Client: What is the starting design, and how does it sit?

The target, a DUF190 domain-containing protein from Candidatus Altarchaeales: MEINSKETGTLIAFKLKKEVKSTERTRFFRKLYGCTDKSYYGKYTYKRKGILDDISHRVLIRAVIIVREEDAKELIDFLSDKAEVYVRKVILEEEDNAISEQKE

The starting minibinder: GEDEELLYFAKNYNENVAKAILPALKFLAEDYEDLDVDDYFKQADELVAMLESGNLSKAERKTAYRQLATLFRKIDEAIEAAEDAEDAQ

Folding the sequences together gives this model.
Amino acid sequence: MEINSKETGTLIAFKLKKEVKSTERTRFFRKLYGCTDKSYYGKYTYKRKGILDDISHRVLIRAVIIVREEDAKELIDFLSDKAEVYVRKVILEEEDNAISEQKE
Amino acid sequence: GEDEELLYFAKNYNENVAKAILPALKFLAEDYEDLDVDDYFKQADELVAMLESGNLSKAERKTAYRQLATLFRKIDEAIEAAEDAEDAQ
């Protein structure tokens, strides 16, 4: 059962399309990863959530992310607006199963 | 830092994940013709083949994963530098 109980995840690599300008790049990554903002003339700081804050995931290297299969469509739809994506299914091991449980 | 994170990743995400990262990096690199990473990719392909062979001792596997993580980092840094150079234009 251990061999056949392995889950699959989705590996997604993405790269911004050439027409995306520097300011759009910054906004894209803020929406993806979240950011720390300042307000009221910089007196206050607060965290703004990104899409990945609500998706169980692991960032493997910059621009390469593993998510659960059930979350892949949402992430791909977001990425595809500004990015080209590469998608591959990956068999997860026991350590990878923490990704599947993060949302619970 | 980053070196330890890449080593942790390679060690904890198994050979299937390491094998998946190579084509992902090739996808990311393909837009940059002048990127000097072909030797890094060749070495990474060889390390993955060695890991898949099952012929490595536990110590040799650990060394191979560390070397693989270093190669991934070098490729990623080359891609990042190329992206930053395009943005500066």

Consultant: The binder lays helix 2 across the target's strands, with F27 against target A13, F14, K15 and E84 to Y86. Acidic residues on binder helix 4 pair with target R62 and R25. All structures and outcomes here are computed, and none is confirmed by experiment. Each variant is compared with the baseline, the best design so far.

Client: What about A24R with F27Y? Binder A24 rests on target V64 and Y86, beside the F27 site.

Consultant: The modelled interface deteriorates. The binder shifts, R24 leaves target V64, and Y27 hydrogen-bonds to target E84 but loses much of the ring's packing. Either larger side chain may be hard to accommodate.

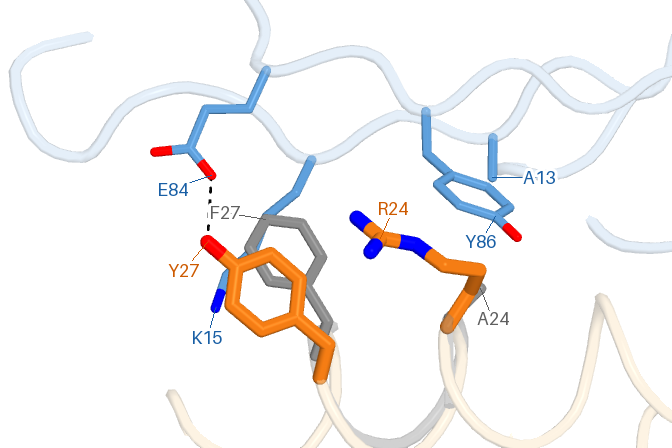
F27Y and A24R near target A13, K15, E84 and Y86, the old binder laid onto the new pose, with old side chains gray, new ones orange and target residues blue. In every panel, a dashed line is a polar contact in that particular model; the discussion ignores those that don't recur across predictions.

Client: And A20Y, P23N and L28Y? On helix 2, A20 touches target R88, P23 grazes Y86 and R88, and L28 lies against K15.

Consultant: A predicted loss. Y20 reaches target L11 and V90, and Y28 hydrogen-bonds to the backbone of target F14 and A63, but binder A24 loses target Y86. The added bulk may disturb the helix's fit.

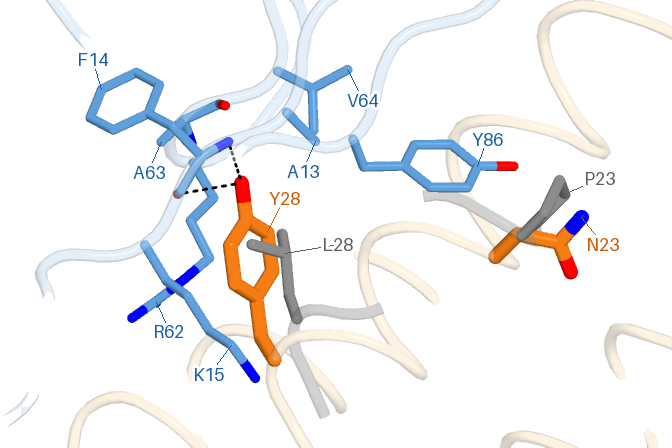
L28Y and P23N near target F14, K15, A63 and Y86.

Client: Suppose F27L and L28M replace those neighbors of target K15?

Consultant: That is inferior by the score. The binder moves, L27 keeps only target K15, and M28 turns to target A63. Leucine probably cannot cover the surface that the flat ring does.

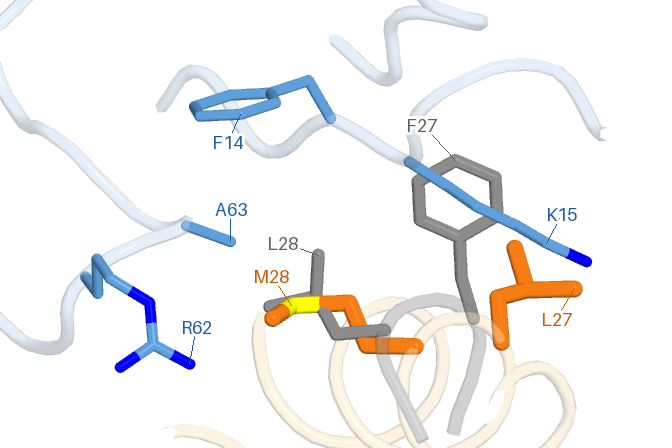
F27L and L28M near target F14, K15 and A63, the old binder laid onto the new pose.

Client: What does I21V do? Binder I21 leans on target L60.

Consultant: The score is essentially unchanged. The shorter valine only brushes target L11 and L60, so close packing here seems dispensable.

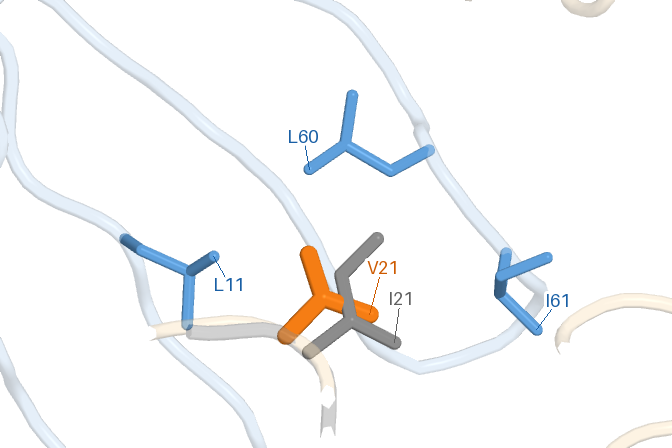
I21V near target L11, L60 and I61.

Client: How about N14E, L28E and E83D? Loop residue N14 hydrogen-bonds to target E93, L28 meets target K15, and E83 pairs with target R62.

Consultant: A large predicted loss, with no reliable placement of the binder. E14 could be repelled by target E93, and E28 could put charge beside backbone carbonyls, but neither idea is tested separately.

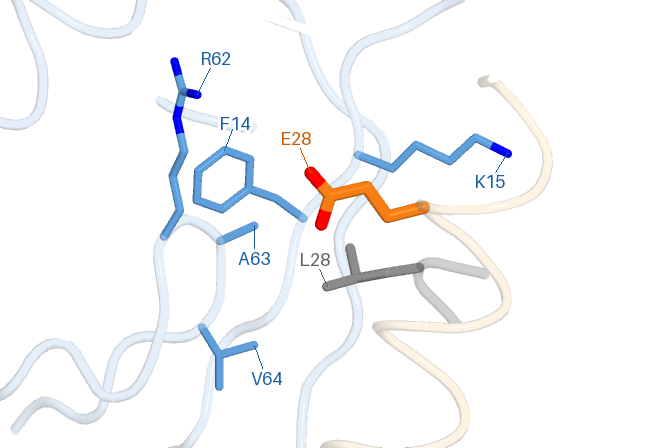
L28E near target F14, K15, R62 and A63.

Client: And N16S? Binder N16, early in helix 2, only skims target V90, I91 and E93.

Consultant: The modelled interface improves, and this becomes the baseline. S16 nestles against target I91 and hydrogen-bonds to its backbone, as binder N14 now does too. The smaller side chain probably lets both approach the strand's exposed edge.

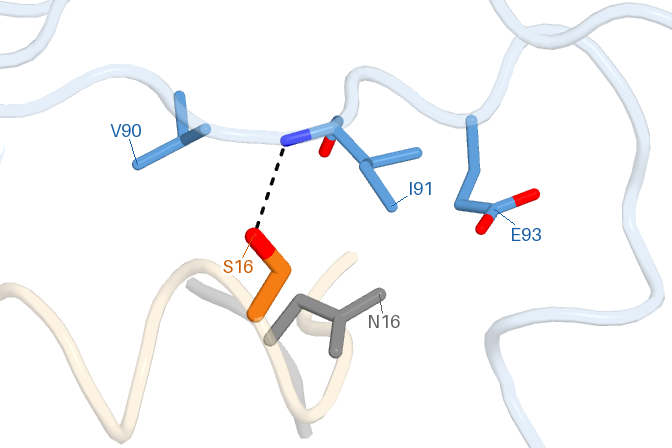
N16S near target V90, I91 and E93.

Client: What of P23V, A24E and D31N? Here P23 and A24 touch target Y86, and D31 forms a salt bridge with target K15.

Consultant: The variant is far inferior by the score, and its position is uncertain. Burying a charge at binder position 24 is a plausible cause, as is removing the salt bridge.

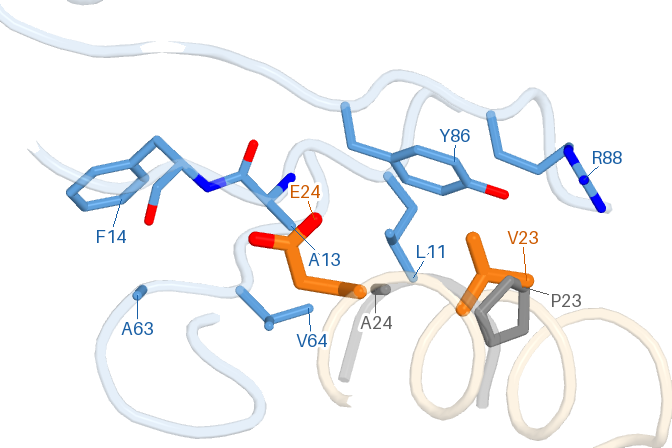
A24E and P23V near target V64, Y86 and R88, the variant laid onto the earlier pose.

Client: And F27H with E83Q? F27 spans the target's strands, while E83 pairs with target R25 and R62.

Consultant: The modelled interface deteriorates. The binder shifts, H27 retains only target Y86, and Q83 hydrogen-bonds to target R25 in place of the salt bridges. A more polar ring and a lost charge could both contribute.

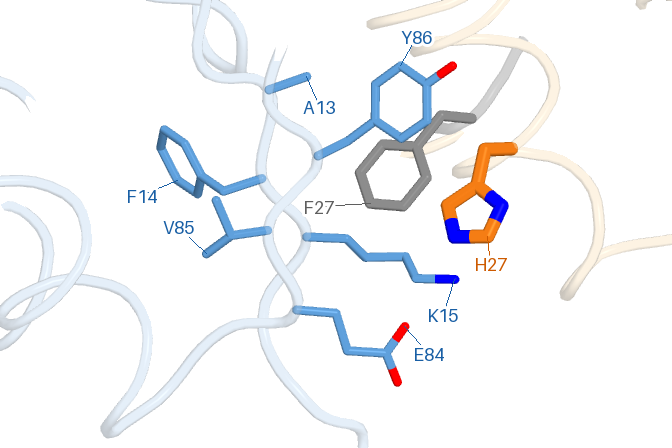
F27H near target F14, K15, E84 and Y86.

Client: What happens with I21V and P23G, where the old residues contact target L60 and Y86, respectively?

Consultant: A predicted gain, and both edits are carried forward. The new residues hardly touch the target, but binder A20 now meets target L11, and A24 meets target V64. Removing proline may let the helix settle differently. I21V alone is neutral on the starting design, which hints at P23G without isolating it.

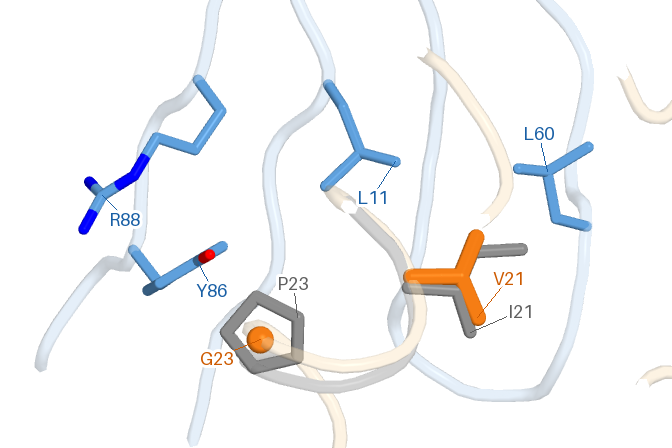
I21V and P23G near target L11, L60 and Y86.

Client: Consider S16M, F27Y and E30A. S16 bonds to the backbone of target I91, F27 covers its usual patch, and E30 pairs with target K15.

Consultant: The modelled interface deteriorates sharply. M16 touches target V90 and I91 without the hydrogen bond, Y27 loses target A13 and F14, and A30 has no lasting contact. The damage may be cumulative.

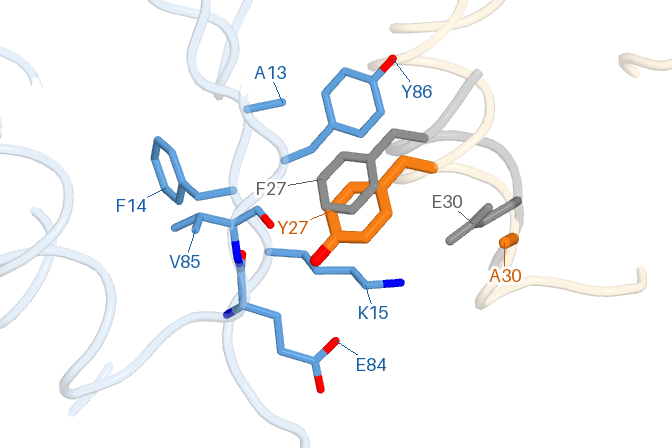
F27Y and E30A near target F14, K15, E84 and Y86.

Client: And A20Y with L28D? A20 now sits on target L11, and L28 still on target K15.

Consultant: A large predicted loss, leaving no dependable pose. Tyrosine may crowd position 20, and aspartate may suit position 28 poorly despite the nearby lysine. Both variants with an acid there fare badly, though both contain other edits.

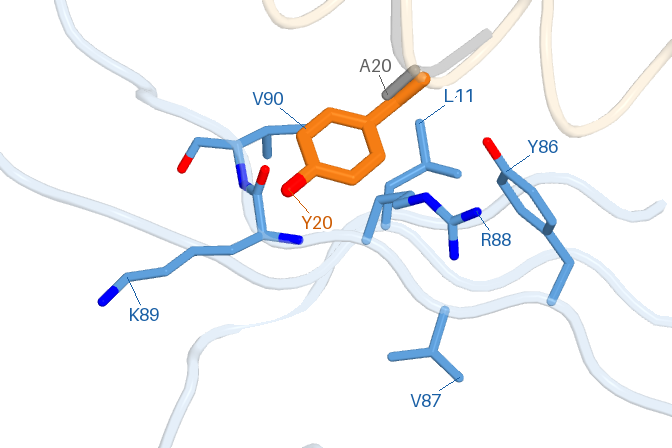
A20Y near target L11, R88 and V90, the variant laid onto the earlier pose.

Client: What about F9Y, E15G and L28A? F9, on helix 1, lies against target L60 and I61, E15 has no stable partner, and L28 touches target K15.

Consultant: This is inferior by the score. Y9 and A28 keep only glancing contacts, with target L60 and K15 respectively, and G15 has none. Reduced packing is a likely cause, though glycine could also loosen helix 2.

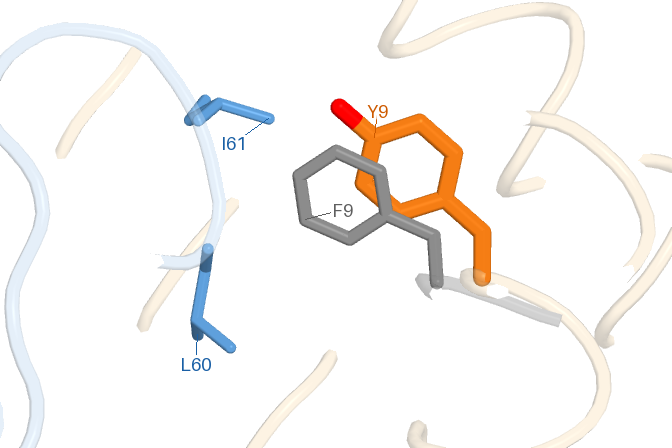
F9Y near target L60 and I61.

Client: And E5N? Binder E5, on helix 1, grazes target V59 and L60.

Consultant: The modelled interface holds level. Asparagine grazes the same residues, so the charge seems to matter little.

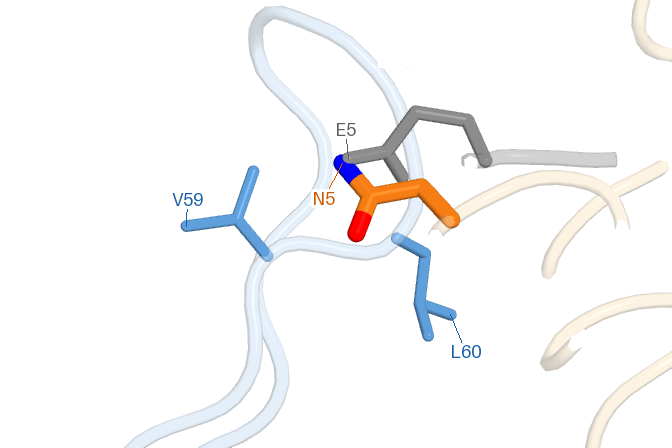
E5N near target V59 and L60.

Client: How do E30K, D76E and D87N fare? E30 pairs with target K15 but sits near target E84's like charge, D76 touches target I61, and D87 pairs with target R25.

Consultant: No clear predicted change, so the baseline stays. E76 keeps target I61, while both salt bridges go and binder F27 loses target K15. New contacts may compensate: binder N12 bonds to target R58, and binder Y32 meets target K15.

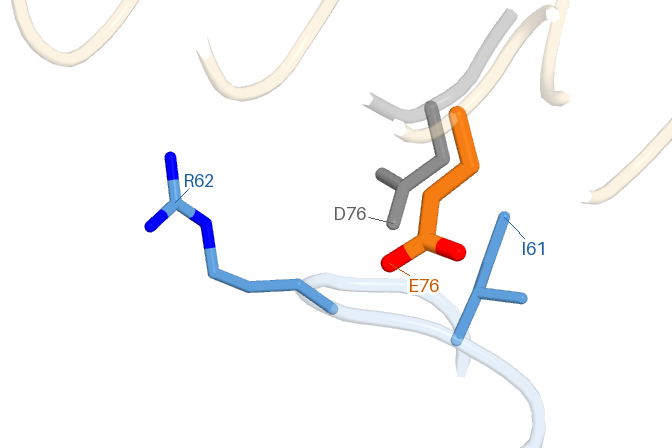
D76E near target I61 and R62.

Client: What about D87A alone, at that salt bridge with target R25?

Consultant: It is about equal by the score. Alanine makes no steady contact, so this pairing near the binder's end appears to add little.

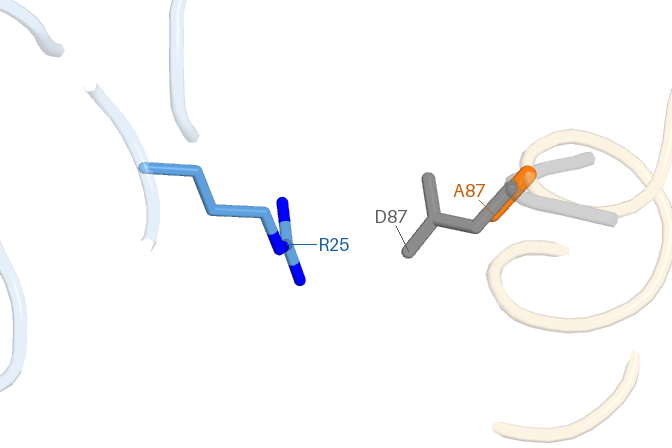
D87A near target R25.

Client: And E5N, L28Q and D87A together? The old residues skim target V59 and L60, lie on K15, and pair with R25, respectively.

Consultant: The modelled interface improves, and all three are kept. Q28 hydrogen-bonds to the backbone of target F14 and A63. N5 now bonds to the backbone of target V59 and packs against V59 and L60, while A87 makes only faint contact. E5N and D87A are each neutral alone, which points toward L28Q, though the combination may matter. Y28 makes the same backbone bonds in an inferior variant, so glutamine's slimmer shape may count too.

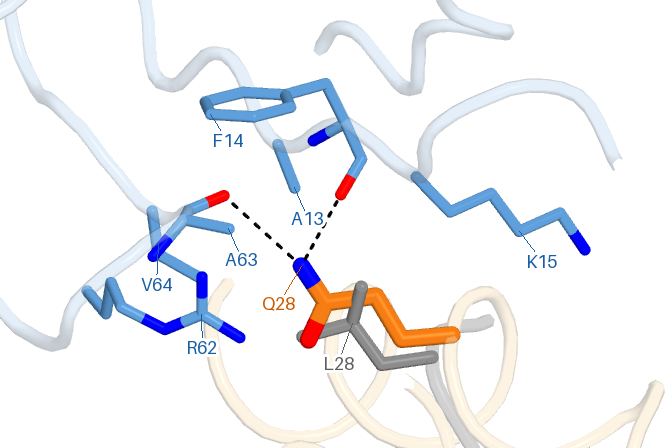
L28Q near target F14, K15, R62 and A63.

Client: Which design is best overall?

Consultant: That one, carrying E5N, N16S, I21V, P23G, L28Q and D87A. It is far superior to the start by the score, with a confidently predicted interface.

Its sequence: GEDENLLYFAKNYNESVAKAVLGALKFQAEDYEDLDVDDYFKQADELVAMLESGNLSKAERKTAYRQLATLFRKIDEAIEAAEDAEAAQ

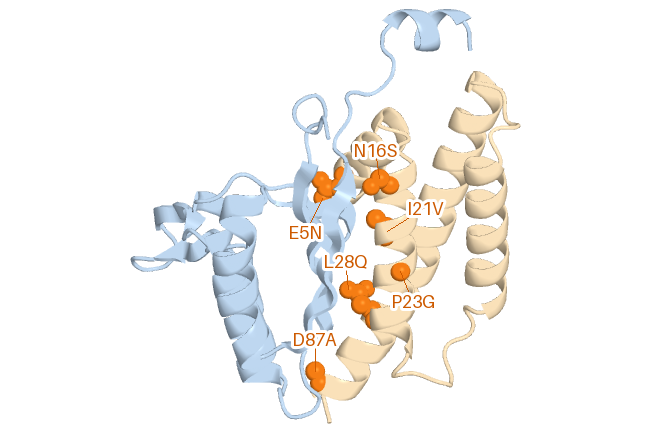
The final complex, target pale blue and binder pale orange, with side chains that differ from the start as orange spheres.

Client: So what does this target want from a binder?

Consultant: The predictions favor a helix lying close against its strands, with phenylalanine at binder position 27 on target F14, K15 and E84 to Y86. They favor small residues at binder positions 20 and 24, facing target L11, V64 and Y86, and glycine at 23 alongside valine at 21. Neutral polar side chains suit the target's exposed backbone: serine at 16 for I91, the clearest single gain, and probably glutamine at 28 for F14 and A63 and asparagine at 5 for V59.

Binder acids remain paired with target K15 and R62, though the bridge from position 87 to target R25 looks optional. The predictions argue against replacing F27, adding bulk at 20 or 24, and placing acids at 14, 24 or 28, with the caution that each of these appears only alongside other edits.